# Fitting a minibinder to NinB, trial by trial

The starting design was a helical minibinder of 64 residues, modelled against NinB protein. All structures and binding effects described here were predicted by computation, and none was measured in an experiment.

Target sequence, possibly a single domain: MDKQIFLLRNARILKNLIATLDNLPFNDEFPIQITISDSSRTLPQNDKFHALCGDVSKQGIEWSGDTWSTQEWKCIFVSGHAKATGKEGQIIAGLEGELVPLARESTAKMGIKRMSSLIEYSQAWAICQGVKLTETRYALNYYGHRI

Starting binder: PPTARSLFRIAVAGDYDPDELKRQLIEAAGTRSADEFAEKMRRGEGLTEEDHIADLAVALILAQ

Structure prediction before any mutation:
């Protein structure tokens, strides 16, 4: 059975979900798993952030005396944003002397609002460095507002 | 010995042994154990650019 996703925006969608659940089979050995979670960031937000990091990388902007790839800039911006917003976690030594994150923000669970904040932070930093940002056709979709 | 920034690039590339890369990052930060590394980064005093990159790289590995 293919994975189904319901974005519970309103009661109509809830009715559709309940109808779907009513038709699911029971199986003692191989039961269907149901997971309820917050939605992840959207594909347009992912694309916008990637393009921003690409602009910074292509324009040879330095950080810590070096230039960085698009993927490296993603990590740098996520870290700076976490610090600037008070979401910077700690790394501690675990019971076996391993390194363990304490209260670290999970990027896999970053919601729409948190992702918008990351994009704003990163754009502001890049503009201050003189980066020319590429306009994207997704600007309305990723914030839910017109540019 | 590898620098923290070269190790960070490896961590971003995603083809590495996590335990070995963490060991190398601990050493690159001028520390000899996970305890020493964690304490140095928690205090945050006198950190070099390489120390900040090492902290970033370890955080990246632990998030994967």
């Amino acid at each position: 059975m293919d994975k189904q996703i319901f974005l519970l925006r309103n009661a109509r969608i809830l009715k559709n979900l309940i109808a779907t659940l009513d038709n699911l089979p029971f199986n003692d050995e191989f039961p269907i798993q149901i997971t309820i979670s917050d939605s992840s960031r959207t594909l347009p937000q992912n694309d916008k952030f990637h393009a921003l990091c690409g602009d910074v990388s292509k324009q040879g902007i330095e950080w810590s005396g070096d230039t960085w790839s698009t993927q490296e800039w993603k990590c740098i911006f996520v870290s700076g944003h976490a610090k600037a917003t008070g979401k910077e976690g700690q790394i501690i030594a675990g019971l076996e002397g391993e390194l363990v994150p304490l209260a670290r923000e999970s990027t896999a669970k970053m919601g729409i609002k948190r992702m918008s904040s990351l994009i704003e932070y990163s754009q502001a930093w890049a503009i201050c460095q003189g980066v020319k940002l590429t306009e994207t056709r997704y600007a309305l979709n990723y914030y839910g507002h017109r540019i | 010995p590898p620098t923290a920034r070269s190790l960070f690039r490896i961590a971003v590339a995603g083809d590495y042994d996590p335990d070995e890369l963490k060991r190398q990052l601990i050493e690159a930060a001028g520390t000899r154990s996970a305890d020493e590394f964690a304490e140095k980064m928690r205090r945050g005093e006198g950190l070099t650019e390489e120390d900040h990159i090492a902290d970033l790289a370890v955080a990246l590995i632990l998030a994967q």

The binder's helix 1 lay against the target's loop from S64 to W68 and the helix that follows it, with binder R5 and R9 forming salt bridges to target D66. Helices 2 and 3 reached the target's strands around I92 and L99, while helix 4 stretched from target W63 to R104.

A script chose the replacements, and each trial was built on, and compared with, the best design so far. Replaced residues always belong to the binder, and the residues they touch belong to the target.

## Trial 1: E49D, D55M and L60E

In helix 4, E49 rested against target S64, D55 grazed I91 and R104, and L60 touched C75. The predicted effect of replacing them was positive, and this became the best design so far.

The binder shifted: D49 formed a salt bridge with target K83, E60 met P101, and M55 had no lasting partner. The new charge pair may have helped, but the replacements were not tested separately.

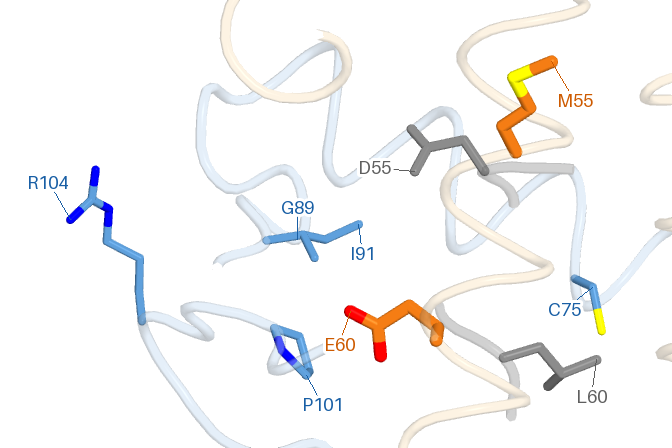
L60E and D55M near target C75, I91, P101 and R104, with old side chains gray, new ones orange and target residues blue. These views use one predicted model apiece and draw its polar contacts as dashes; some don't hold up in repeat predictions, and the text doesn't count them.

## Trial 2: I53M

I53, in helix 4, nestled among target W63, S79, G80 and K83, and its backbone hydrogen-bonded to S79. Methionine had a strongly negative predicted effect.

The variant could not be placed reliably. Methionine is also hydrophobic, so the site probably prefers isoleucine's compact, branched shape to a longer, flexible chain.

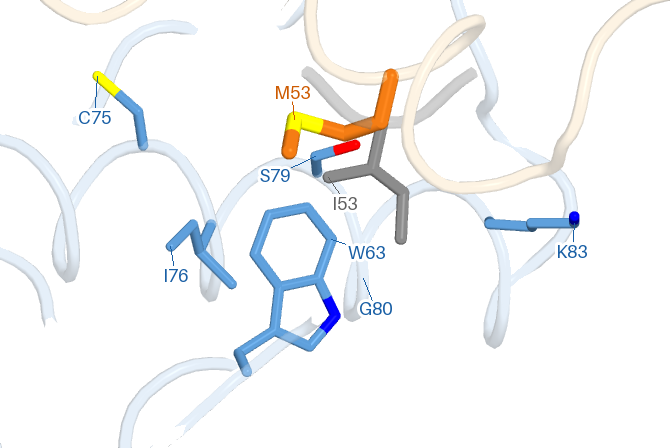
I53M with target W63, S79, G80 and K83.

## Trial 3: I53Q

The same isoleucine, beside target W63 and G80, next became glutamine. The predicted effect was sharply negative.

Again the binder's position was uncertain. Glutamine lacks the branch near the backbone, as methionine does, and may also pay for burying a polar amide against tryptophan.

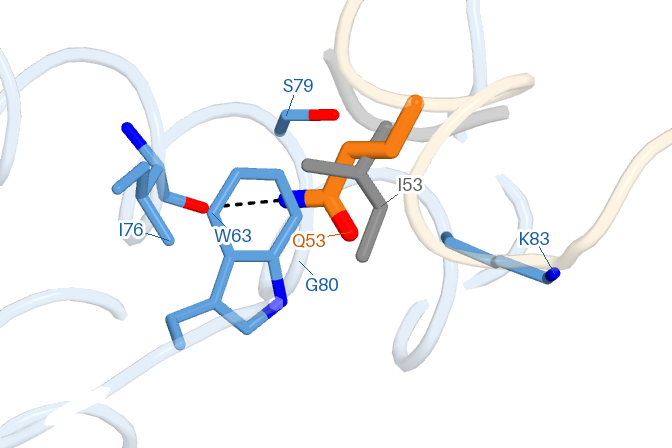
I53Q beside target W63, I76, S79 and K83.

## Trial 4: A54L

A54, in helix 4, only brushed target W63. Leucine there produced a large negative predicted effect.

L54 found no steady partner, and the binder moved, losing the salt bridge from its D49 to target K83. Leucine's shape may have been hard to accommodate in the previous arrangement.

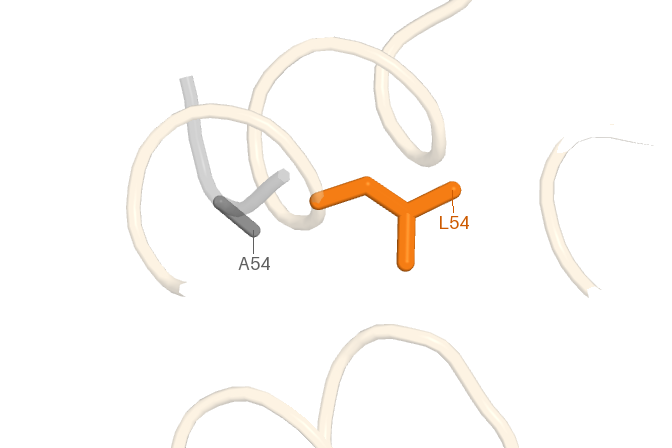
A54L, with the old binder superimposed on the new pose.

## Trial 5: R5Q

R5, in helix 1, hydrogen-bonded to the backbone of target S64 and lay against D66 and W68. With glutamine the predicted effect was essentially neutral, so arginine stayed.

Q5 hydrogen-bonded to D66 and still touched W68. A long polar side chain apparently sufficed here, even without a charge.

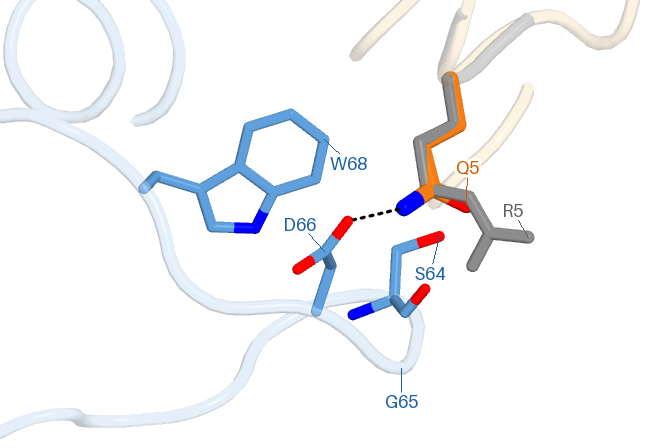
R5Q at the target loop containing S64, D66 and W68.

## Trial 6: V12R

V12, in helix 1, sat against target Q71 and E72. The predicted effect of arginine was strongly negative.

No dependable binding arrangement emerged. Although E72 offered an opposite charge, the space against this target helix may suit a small hydrophobic group better.

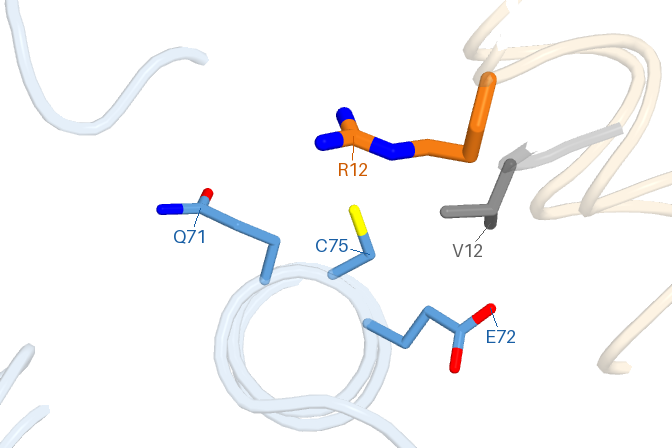
V12R next to target Q71, E72 and C75.

## Trial 7: A54H, A57S and E60D

In helix 4, A54 lightly touched target W63, A57 skimmed C75 and S79, and E60 contacted P101. Together the replacements had a positive predicted effect, and all were carried forward.

H54 settled against target W63 and W68 and hydrogen-bonded to S64. S57 made hydrogen bonds with S79 and the backbone of C75, while D60 touched I91 and formed a salt bridge with R104. Each found a plausible polar partner, so none can take sole credit. Histidine's fit also suggests that size alone was not leucine's problem at position 54.

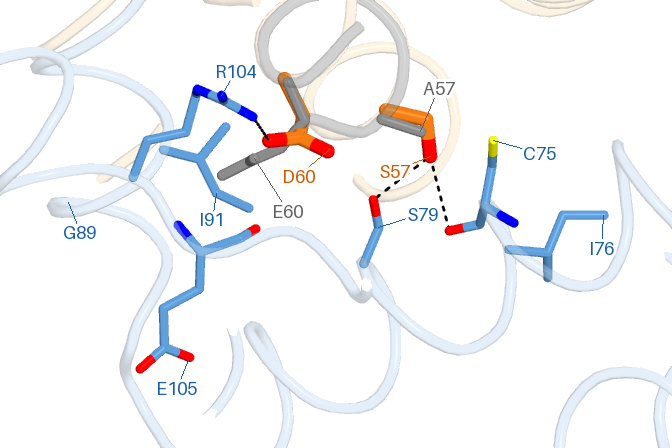
E60D and A57S among target C75, S79, I91 and R104.

## Trial 8: E50P

E50, near the start of helix 4, leaned on target W63 and S64. Proline's predicted effect was positive, making this the best design so far.

P50 kept those neighbours, but the binder shifted. Its K22 and I26 engaged target L99 and its A34 met A93, while some contact with K83 was lost. Proline often suits a helix's first turn, and its rigidity may have favored this new seating.

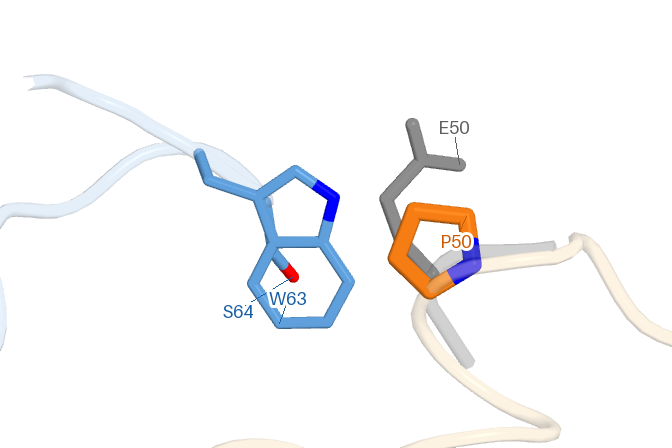
E50P against target W63 and S64.

## Trial 9: L25Q

L25, in helix 2, made only glancing contact with target L99. Glutamine had a markedly negative predicted effect.

The complex could not be modelled with confidence. So slight a contact does not explain this; the leucine may instead support the binder's own fold.

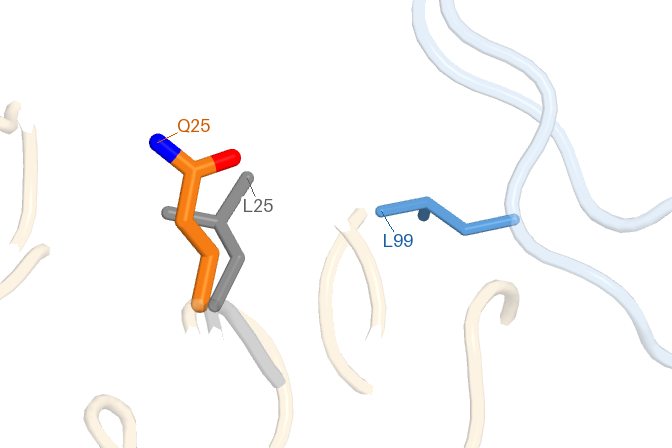
L25Q near target L99, with the variant overlaid on the earlier pose.

## Trial 10: A38G

A38, in helix 3, pressed against target I91. Removing its methyl group had a negative predicted effect.

G38 merely grazed I92, and binder K22 and I26 lost interactions with target L99. Glycine offers less hydrophobic surface and tends to loosen helices, either of which could matter.

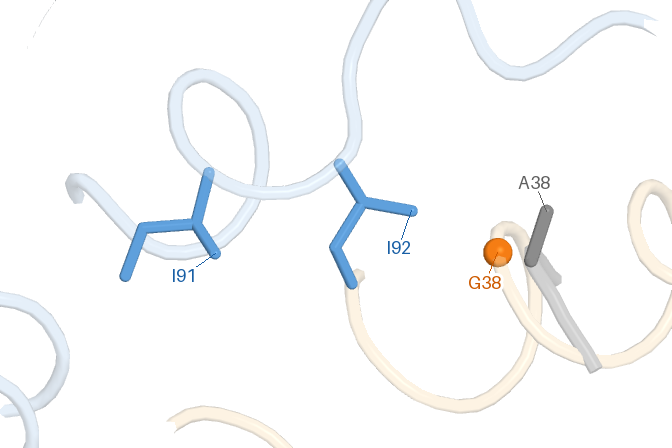
A38G beside target I91 and I92.

## Trial 11: R5H, K22I and F37K

R5 hydrogen-bonded to the backbone of target S64 and G65 and touched W68. K22, in helix 2, lay against L99 and hydrogen-bonded to its backbone, while F37, in helix 3, covered I91 and L99. The combined predicted effect was strongly negative.

No trustworthy placement resulted. Lysine on a hydrophobic patch is one suspect, though the other replacements could also have removed hydrogen bonds.

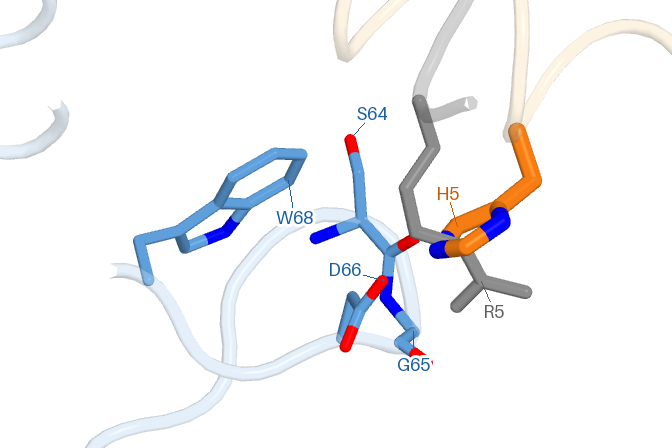
R5H with target S64, G65, D66 and W68.

## Trial 12: K22V

This time K22, with its hydrogen bond to the backbone of target L99, was replaced alone. The predicted effect was large and negative.

V22 scarcely reached L99, and binder I26 lost contact with it too. Lysine probably supplies both length and a donor for the strand's backbone, which valine cannot match.

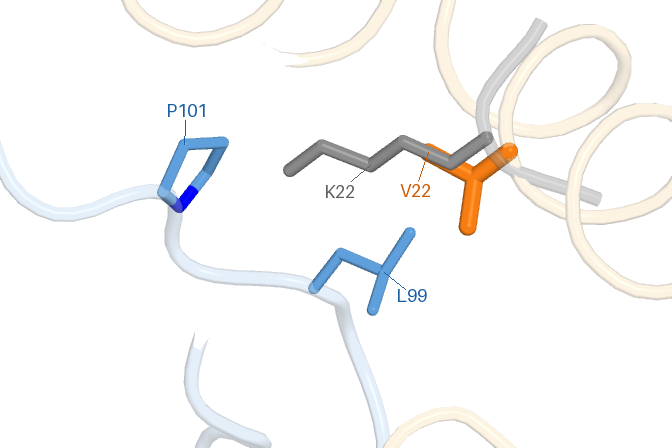
K22V near target L99 and P101.

## Trial 13: D35R, A38G and I53V

In helix 3, D35 brushed target A93 and A38 touched I91; I53 sat among W63, I76 and G80. For this set, the predicted effect was heavily negative.

R35 and G38 made only faint contacts, V53 touched W63 and S79, and binder H54 lost its hydrogen bond to target S64. A38G had already been unfavorable alone, and the smaller valine may have added to the cost.

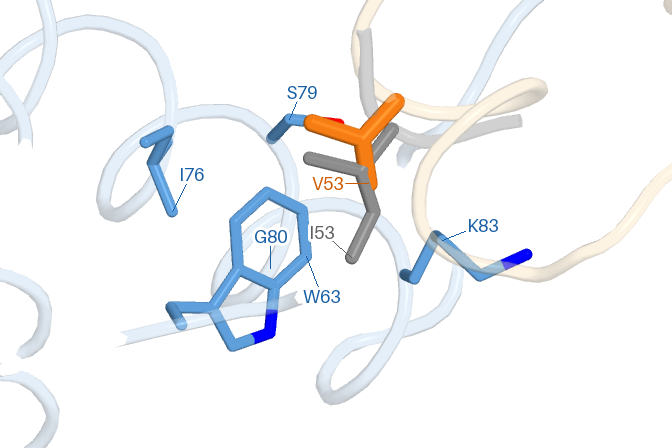
I53V among target W63, I76, S79 and G80.

## Trial 14: S57N, L62S and A63L

Along helix 4, S57 hydrogen-bonded to target S79, L62 grazed P101, and A63 fitted against P101, L102 and A103. Replacing them gave a strongly negative predicted effect.

The binder's location became uncertain. Larger side chains at 57 and 63 may have crowded the target, or serine at 62 may have weakened the fold.

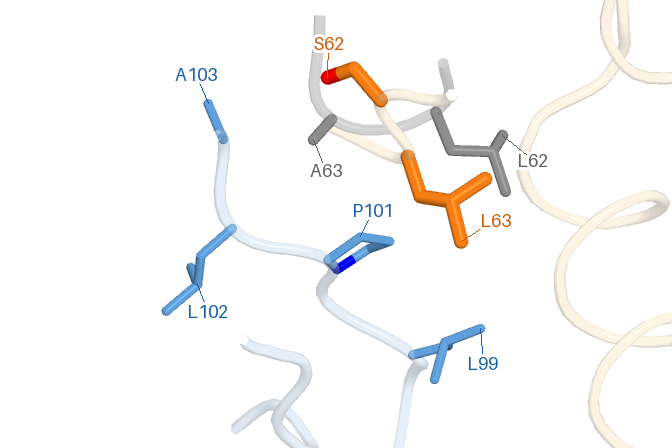
A63L and L62S near target P101, L102 and A103, with the variant overlaid on the earlier pose.

## Trial 15: R9K, F37L and I61L

R9, in helix 1, formed salt bridges with target D66 and E72, hydrogen-bonded to T67's backbone and touched W68. F37 covered I91 and L99, and I61, in helix 4, skimmed C75. The predicted effect was decidedly negative.

K9 kept D66 and W68 but lost E72 and T67, L37 lost I91, and L61 still only skimmed C75. Arginine's branched tip and phenylalanine's broad ring probably span partners that their substitutes cannot.

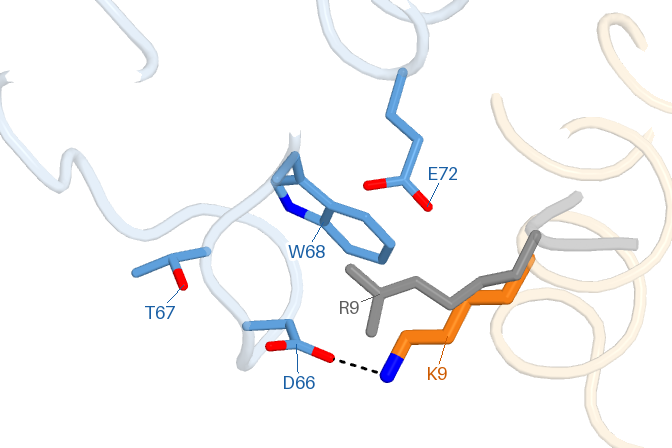
R9K with target D66, T67, W68 and E72.

## Trial 16: V12N, F37I and P50F

V12 contacted target Q71 and E72, F37 lay over I91 and L99, and P50 rested on W63 and S64. A large negative predicted effect followed.

The variant had no reliable placement. Hydrophobic contacts in separate regions changed at once, so the cause cannot be narrowed down.

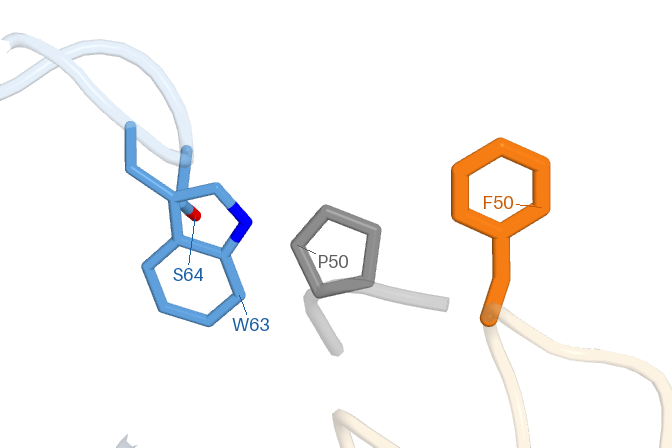
P50F by target W63 and S64, with the variant overlaid on the earlier pose.

## Trial 17: A34R, D60K and L62S

A34, in helix 3, tucked against target A93 and L99, D60 paired with R104, and L62 lightly touched P101. Their replacement had a strongly negative predicted effect.

No convincing complex formed in the model. Lysine might be repelled by R104 and arginine crowded at position 34, but neither was tested alone.

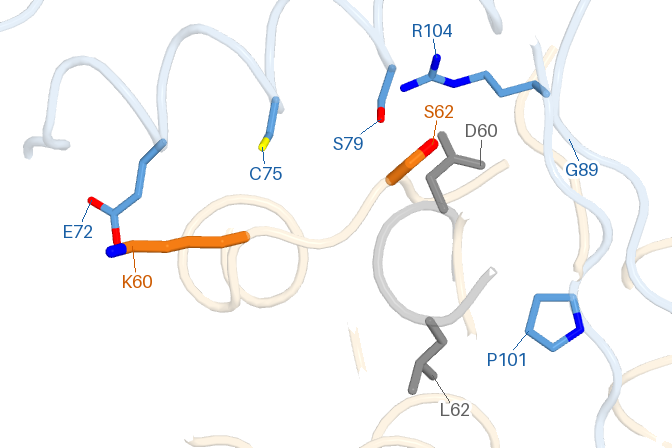
D60K and L62S with target P101 and R104, the variant overlaid on the earlier pose.

## Trial 18: F8Y, K22Y and I53V

F8, in helix 1, was surrounded by target W68, E72, C75 and I76. K22 held L99, and I53 touched W63, I76 and G80. The predicted effect was severely negative.

The binding arrangement was unresolved. Tyrosine's hydroxyl may fit poorly in F8's pocket, although losing lysine at 22 had been costly by itself.

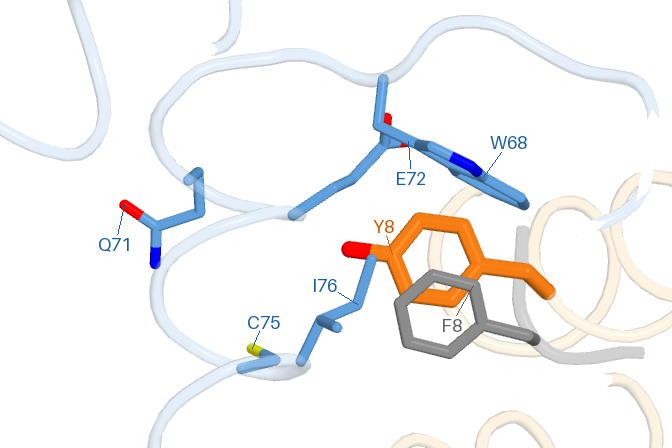
F8Y among target W68, E72, C75 and I76.

## Trial 19: A34G, L56G and A63G

A34 touched target A93 and L99, while in helix 4, L56 met E88 and A63 met P101, L102 and A103. With glycine at these positions, the predicted effect was strongly negative.

G34 had no consistent partner, G56 brushed S79 and I91, and G63 only grazed P101. Lost surface and floppier helices probably both contributed.

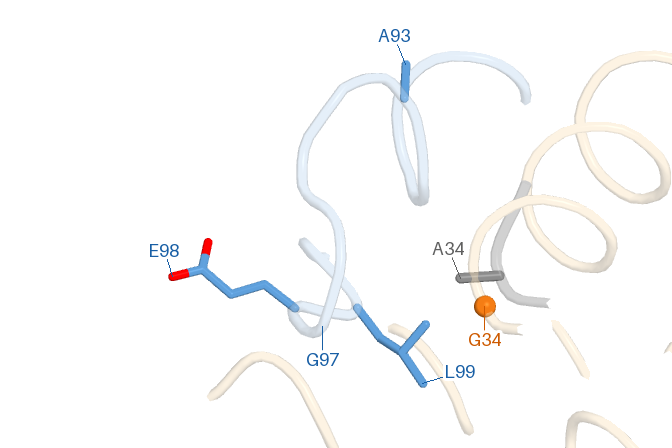
A34G near target A93, G97 and L99.

## What NinB wants from a binder

The best design overall came from trial 8, and its predicted binding was far better than the start's, with a confidently modelled interface. It carried E49D, E50P, A54H, D55M, A57S and L60D, all in helix 4.

Final binder: PPTARSLFRIAVAGDYDPDELKRQLIEAAGTRSADEFAEKMRRGEGLTDPDHIHMLSVADILAQ

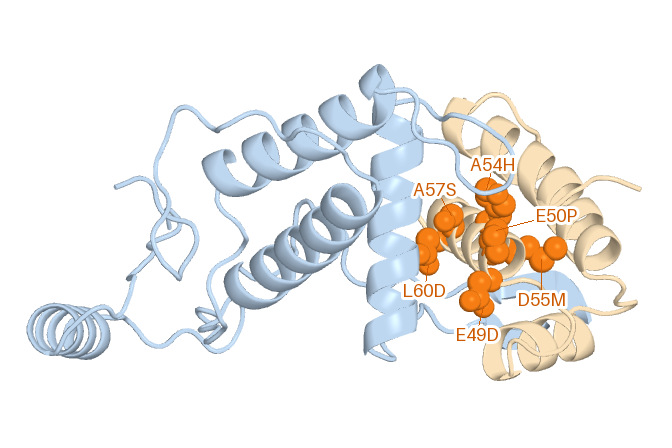
The final complex, with the target pale blue, the binder pale orange and side chains that differ from the start shown as orange spheres.

Around target W63, W68 and the adjoining helix, the predictions favor close-fitting hydrophobic groups: binder F8, V12 and I53, with P50 near the start of helix 4. Binder R9 links target D66 and E72, whereas position 5 accepted either arginine or glutamine.

Along helix 4, they favor polar groups with specific partners: binder D49 and D60 facing target K83 and R104, and binder H54 and S57 hydrogen-bonding to target S64 and S79. These arrived in combinations, so their individual worth is uncertain.

At the target's strands around I91 and L99, they favor the reach of binder K22, the ring of F37 and alanines at 34 and 38, with A63 against the following loop. They argue against glycine at these helical contacts, long unbranched chains at 53, arginine at 12, leucine at 54 and glutamine at 25.